# Fitting a nanobody to a charged helical surface

How can a binder cover exposed leucine, isoleucine and tyrosine side chains while also satisfying the charges around them? Nonpolar groups favor burial, whereas charged groups need partners to replace the water they lose. This is the problem posed by a mostly helical site on a putative Se/S carrier protein-like domain-containing protein from Peptococcaceae.

Target sequence, possibly a single domain: MPEQYGYIVFPSTHEAIRTEKLLQKHGAVFTIVPTPRSITTSCGISVRFNPSEEKIFKQLLEDYEVQTDGIYLLPKNR

Starting nanobody: QVQLQESGGGLVQAGGSLRLSCAASGTIVSNNPMGWYRQAPGKERELVAGIYRKGFTVYADSVKGRFTISRDNAKNTVYLQMNSLKPEDTAVYYCAVDVVLNRSGADYDTYWGQGTQVTVSS

Backbone model:
Amino acid sequence: MPEQYGYIVFPSTHEAIRTEKLLQKHGAVFTIVPTPRSITTSCGISVRFNPSEEKIFKQLLEDYEVQTDGIYLLPKNR
Amino acid sequence: QVQLQESGGGLVQAGGSLRLSCAASGTIVSNNPMGWYRQAPGKERELVAGIYRKGFTVYADSVKGRFTISRDNAKNTVYLQMNSLKPEDTAVYYCAVDVVLNRSGADYDTYWGQGTQVTVSS
């Protein structure tokens, strides 16, 4: 069974950068990565996170009314 | 105008307990993310515990199982119950609220209390 990463994608780099700062403030564990080619979005950078922690990411996005182009679960690439 | 007033700090022996209170005015504690932060001398301010609008809570690894954040919406107050205190918990503790701005995503202003000293002696 393939392991997965979660990806948060954004409508602009501005939202991505603000979200990075928010996540850092709350001690979330994530990595800034290029948006996977399989995801269509206007912003080429995304937040990659461990799906087991999806609950904390969703709560932060909801509470701070973060605009995203979605959250995707994709198999790890080689 | 958002104002936060902390209370409940003091000197306590290791293993003891304290309860911090943060009374808020100019904002509603259940409508905004809130948290307790601490700053020891020579160190950066760090998040200790946070509580989100729907009551979900987060804790720094160093305090999990010992500290509990809660709120009383009727009193517009957030609490930090600190048990099993250790000397390394010594710091100024600050209450903060992030008031979300209705703009393009992740936009908020943070308001801080003045801080309350917690000193844990061995």

All structures and binding effects here are computed predictions, not laboratory measurements. Numbering runs sequentially along each chain, without an antibody scheme. Each step mutates the baseline, the best design so far. Target residues are labelled as such, and all others belong to the nanobody.

## Step 1

Problem: Ser104 in the CDR3 loop only grazes target Glu15, Arg18 and Gln67. What does p.Ser104Leu do?

Solution: Predicted binding is reduced, so serine stays. The variant cannot be placed reliably on the target, and serine's faint contacts do not explain the loss.

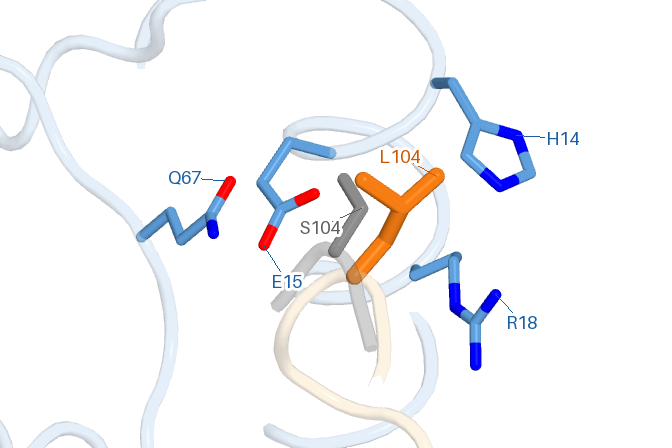
The p.Ser104Leu mutation, with the old side chain gray, the new one orange, and target His14, Glu15, Arg18 and Gln67 blue. Throughout, dashed lines are the polar contacts of just the one model drawn; a bond that most other predictions lack is treated as absent in the text.

## Step 2

Problem: Asp98 in CDR3 forms a salt bridge with target Lys25, and both touches and hydrogen-bonds to target Tyr64. How does p.Asp98Thr fare?

Solution: Predicted binding is essentially unchanged, and aspartate stays. The nanobody sits differently, with Thr98 against target Val29 and Glu53, hydrogen-bonding to the latter. These contacts may offset those lost.

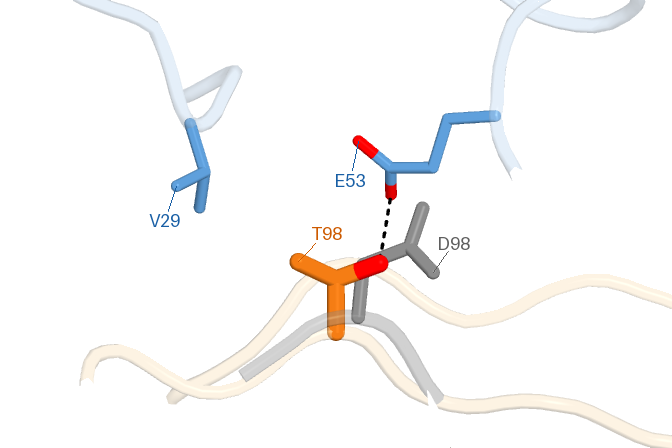
An overlay for p.Asp98Thr, with target Val29 and Glu53.

## Step 3

Problem: Phe56 in CDR2 lies against target Lys55, Ile56 and Gln59. What follows when p.Phe56Tyr adds a hydroxyl?

Solution: The modelled interaction holds steady, and phenylalanine remains. Tyrosine loses target Ile56 but keeps the other contacts, apparently enough to do a similar job.

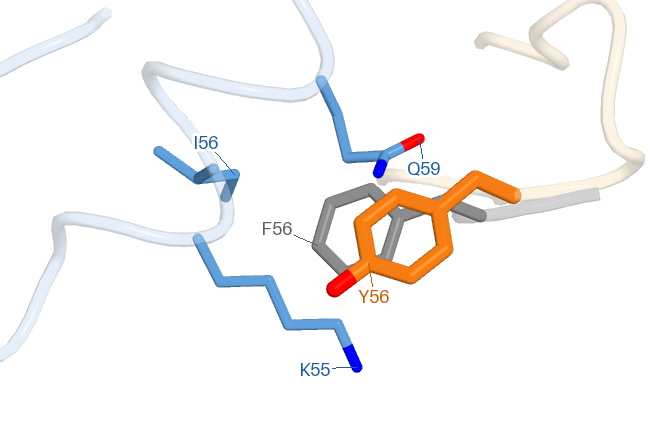
The p.Phe56Tyr site beside target Lys55, Ile56 and Gln59.

## Step 4

Problem: Asp107 in CDR3 rests against target Arg18 in a salt bridge. Does lengthening it with p.Asp107Glu matter?

Solution: Expected binding is about the same, so the baseline stands. Glutamate preserves both packing and salt bridge, probably because the flexible arginine accommodates either length.

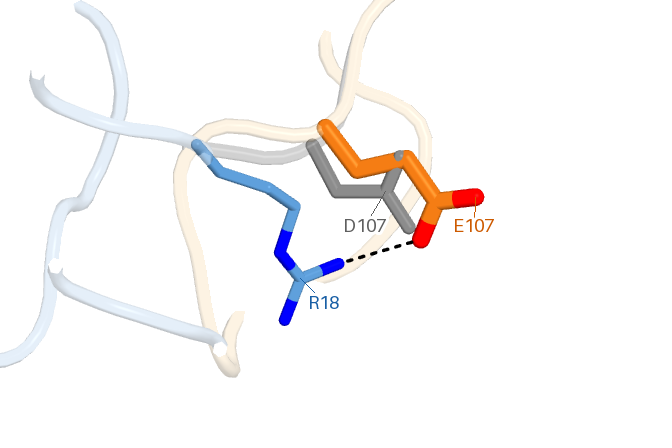
A view of p.Asp107Glu with target Arg18.

## Step 5

Problem: Phe56 covers target Lys55, Ile56 and Gln59, while Thr110 in CDR3 hydrogen-bonds to target Lys25. What comes of combining p.Phe56Met and p.Thr110Asn?

Solution: This variant is expected to be a weaker binder and is dropped. Its placement is uncertain. Losing the flat ring or disturbing the hydrogen bond could be responsible.

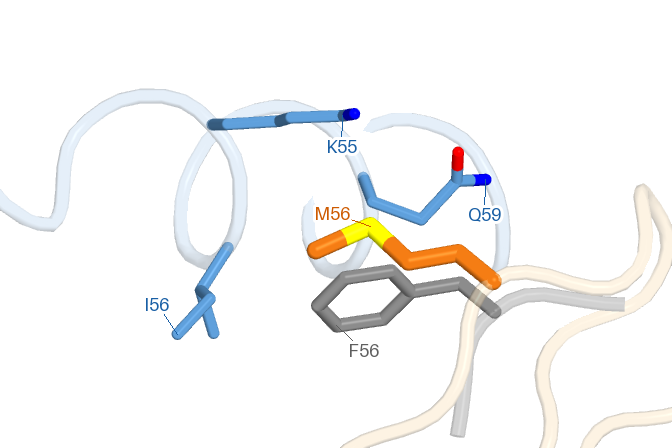
The p.Phe56Met site with target Lys55, Ile56 and Gln59.

## Step 6

Problem: Leu101 in CDR3 has no consistent contact with the target. What is the effect of p.Leu101Val?

Solution: Predicted binding is effectively unchanged, and leucine stays. Valine finds no regular partner either, which likely explains the indifference.

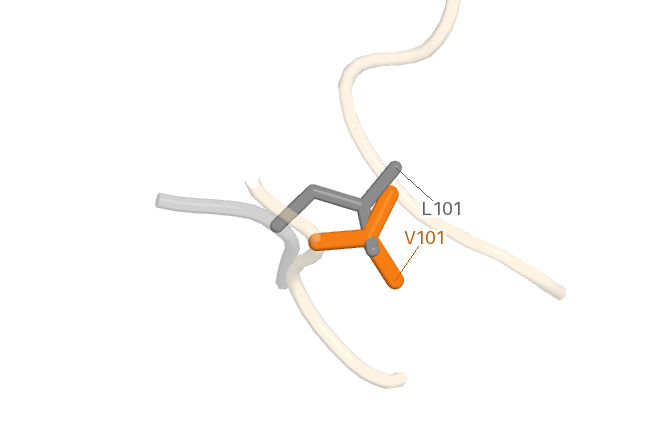
A close-up of p.Leu101Val, with no target residue near enough to draw.

## Step 7

Problem: Ser104 brushes target Glu15, Arg18 and Gln67. What happens with the aromatic replacement p.Ser104Tyr?

Solution: Modelled strength stays level, so serine is retained. Tyr104 leans on target Gln67 and its backbone hydrogen-bonds to target Arg18. Added contacts, it seems, need not yield a net gain.

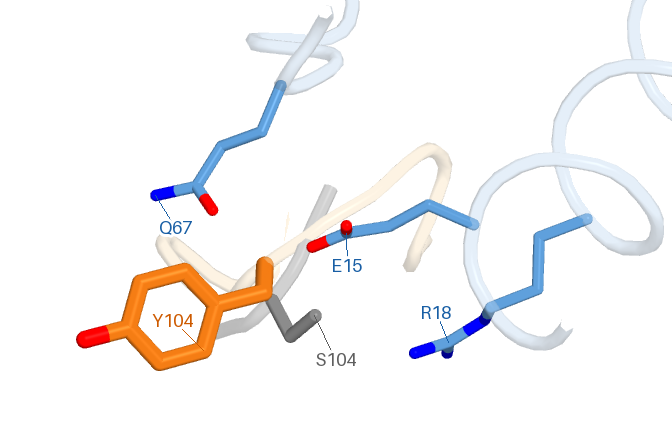
The p.Ser104Tyr site near target Glu15, Arg18 and Gln67.

## Step 8

Problem: Val58 in CDR2 touches target Ile56. How does the larger side chain of p.Val58Phe perform?

Solution: Predicted binding is comparable, and the baseline holds. Phe58 gives up target Ile56 and merely skims target His26, to which Tyr52 gains a hydrogen bond. Loss and gain may cancel.

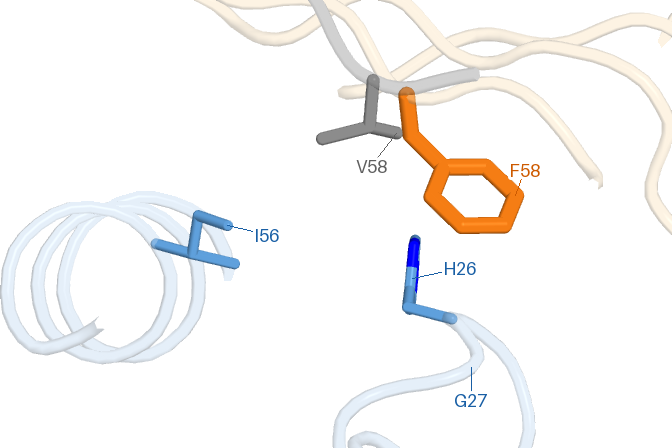
A view of p.Val58Phe with target His26, Gly27 and Ile56.

## Step 9

Problem: Tyr52 in CDR2 nestles against target His26, Gln59, Leu60 and Asp63, and Val100 in CDR3 meets target Tyr64. What do p.Tyr52Phe and p.Val100Trp do together?

Solution: The modelled interaction gets weaker, and neither is kept. No dependable arrangement emerges. The missing hydroxyl or tryptophan's bulk may be at fault, but their effects cannot be separated.

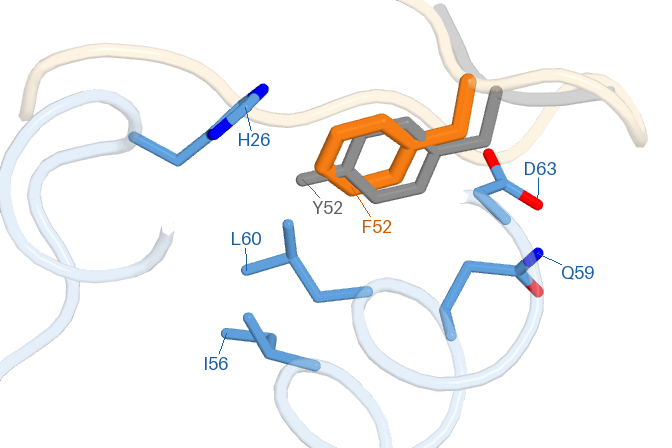
The p.Tyr52Phe site among target His26, Ile56, Gln59, Leu60 and Asp63.

## Step 10

Problem: Arg53 in CDR2 forms salt bridges with target Asp63 and Glu65 and hydrogen-bonds to the backbone of target Glu62 and Asp63. What results from p.Arg53Tyr?

Solution: Predicted binding is reduced, leaving the baseline as it is. The complex is poorly defined, perhaps because a rigid aromatic ring fits awkwardly against this acidic stretch.

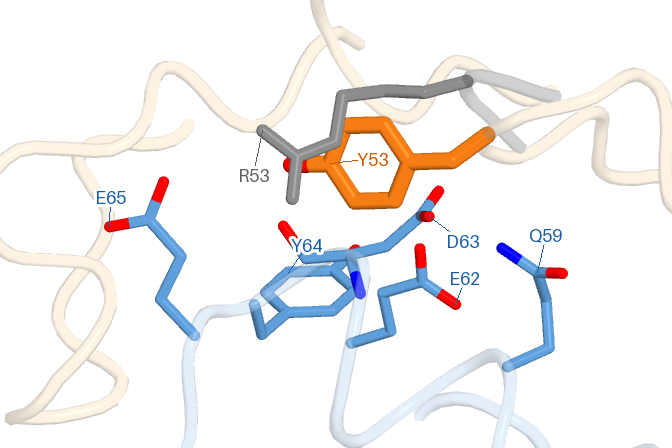
An overlay for p.Arg53Tyr, with target Gln59, Glu62, Asp63, Tyr64 and Glu65.

## Step 11

Problem: Asp107 pairs with the positive charge of target Arg18. What happens when p.Asp107Asn makes it neutral?

Solution: There is no appreciable change in predicted binding, and aspartate stays. Asn107 scarcely reaches the arginine, while Ala106 gains contact with target Leu22. Either that compensates or the salt bridge may contribute little.

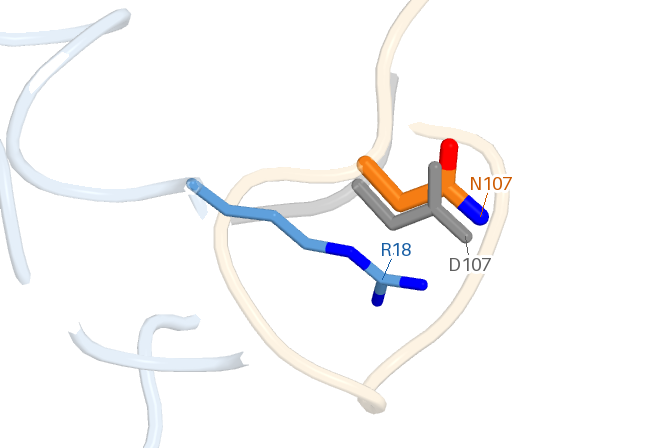
The p.Asp107Asn site beside target Arg18.

## Step 12

Problem: Val58 sits against target Ile56. What does the extra carbon of p.Val58Leu do?

Solution: Predicted binding is improved, and Leu58 enters the baseline. It keeps the contact with target Ile56. Tyr52 gains a hydrogen bond to target His26 but leaves target Gln59, and Pro33 in CDR1 leaves target Asp63. The same bond brings no net benefit in step 8, so leucine's fit against the isoleucine probably matters.

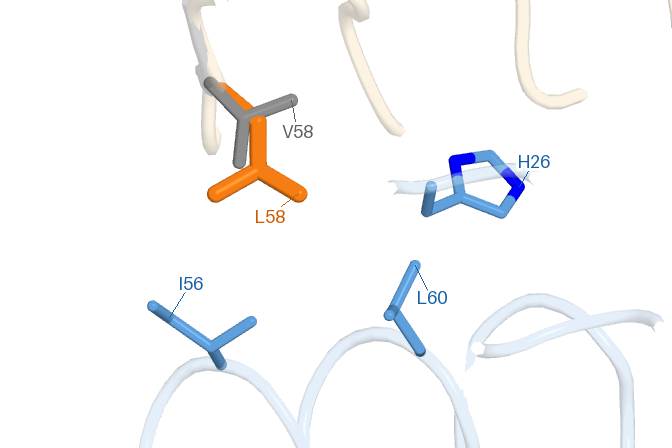
A view of p.Val58Leu with target His26, Ile56 and Leu60.

## Step 13

Problem: Leu58 contacts target Ile56, and Ala106 in CDR3 rests on target Arg18. How does p.Leu58Val with p.Ala106Asp fare?

Solution: The modelled interaction gets much weaker, and both are discarded. The nanobody has no reliable placement. Reverting to valine presumably forfeits the previous gain, but Asp106, the only difference from the starting design, also appears ill-suited.

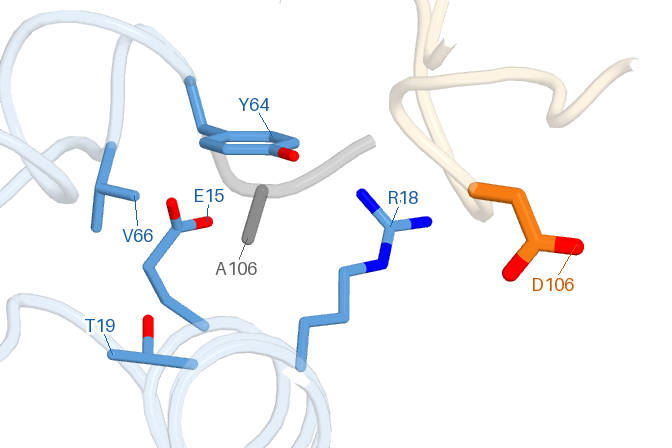
An overlay for p.Ala106Asp, with target Glu15, Arg18, Thr19, Tyr64 and Val66.

## Step 14

Problem: Asp98 engages target Lys25 and Tyr64, while the backbone of Gly105 in CDR3 hydrogen-bonds to target Arg18. What follows from p.Asp98Val plus p.Gly105Asn?

Solution: A far weaker binder is expected, so the baseline stands. No trustworthy geometry is found. Valine cannot make aspartate's polar bonds and asparagine may restrict the loop, so either could contribute.

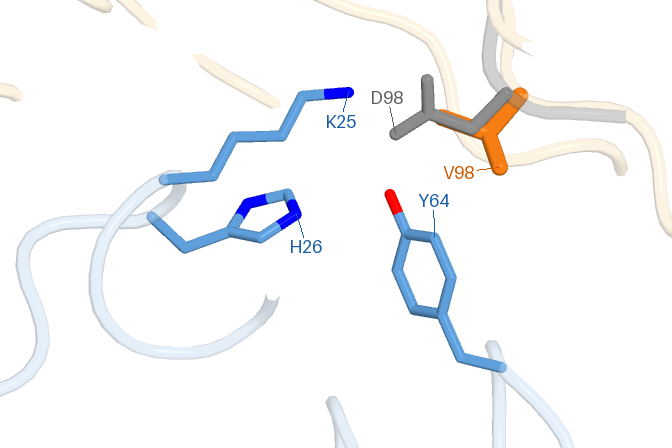
An overlay for p.Asp98Val, with target Lys25, His26 and Tyr64.

## Step 15

Problem: Val100 now touches target Tyr64 and Glu65, and the Gly105 backbone bonds to target Arg18. What if p.Val100Asp and p.Gly105Glu make both acidic?

Solution: Predicted binding is reduced, and the pair is set aside. The nanobody shifts: Asp100 lacks a stable partner, Glu105 only grazes target His14 and Arg18, and Phe56 loses target Lys55. Lost packing, repulsion from target Glu65 or the missing backbone bond could each play a part.

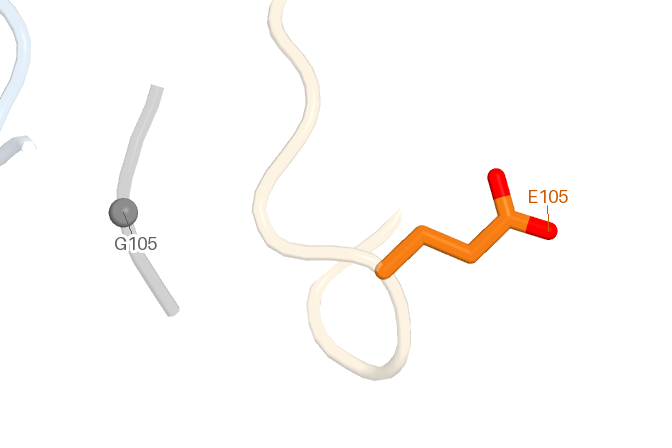
An overlay for p.Gly105Glu, with no target residue near enough to draw.

## Step 16

Problem: Arg53 touches and hydrogen-bonds to target Asp63 and forms a salt bridge with target Glu65, while Ala106 lies against target Arg18. What do p.Arg53Ser and p.Ala106Gly produce?

Solution: The modelled interaction gets much stronger, and both join the baseline. Ser53 hydrogen-bonds to target Gln59 and Asp63 through its side chain and backbone. Gly106 makes a backbone-to-backbone hydrogen bond with target Glu65, and Tyr52 trades target Asp63 for target Gln59. Smaller residues may allow a closer polar fit, though neither mutation can be credited alone.

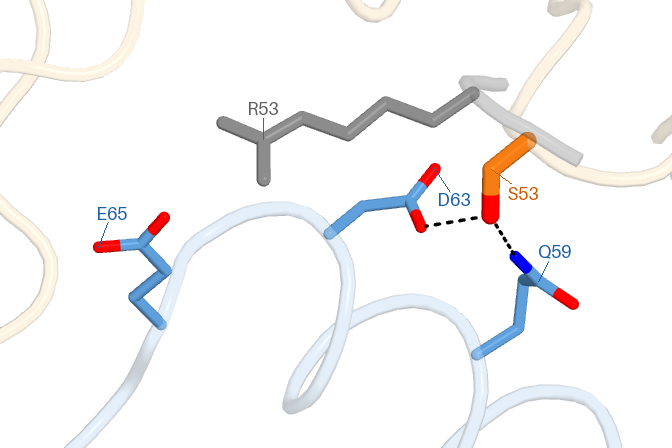
The p.Arg53Ser site with target Gln59, Asp63 and Glu65.

## The resulting design

The best design overall carries p.Arg53Ser, p.Val58Leu and p.Ala106Gly. It is expected to be a far stronger binder than the starting nanobody, with moderate confidence in the predicted interface.

Final sequence: QVQLQESGGGLVQAGGSLRLSCAASGTIVSNNPMGWYRQAPGKERELVAGIYSKGFTLYADSVKGRFTISRDNAKNTVYLQMNSLKPEDTAVYYCAVDVVLNRSGGDYDTYWGQGTQVTVSS

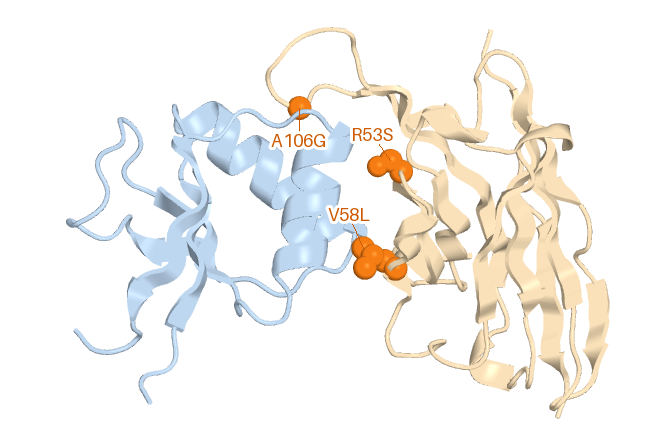
The final complex, with the target pale blue, the nanobody pale orange and the mutated side chains as orange spheres.

## What this target wants

The predictions favor nonpolar packing alongside close hydrogen bonds. In CDR2, that means Tyr52 against target His26 and Leu60, an aromatic ring at position 56, and leucine at 58 against target Ile56. Small residues at 53 and 106, tested together as serine and glycine, suit target Gln59, Asp63 and Glu65.

In CDR3, Asp98, Val100 and Tyr108 gather around target Tyr64, Asp98 and Thr110 hold target Lys25, and the Gly105 backbone meets target Arg18. Position 107 accepts either acid or asparagine, and position 101 tolerates valine.

The predictions disfavor tyrosine at 53, leucine at 104 and probably aspartate at 106. They also argue against tryptophan or aspartate at 100 and larger residues at 105, though that evidence comes only from paired mutations. On this charged surface, fit appears to count for more than extra salt bridges.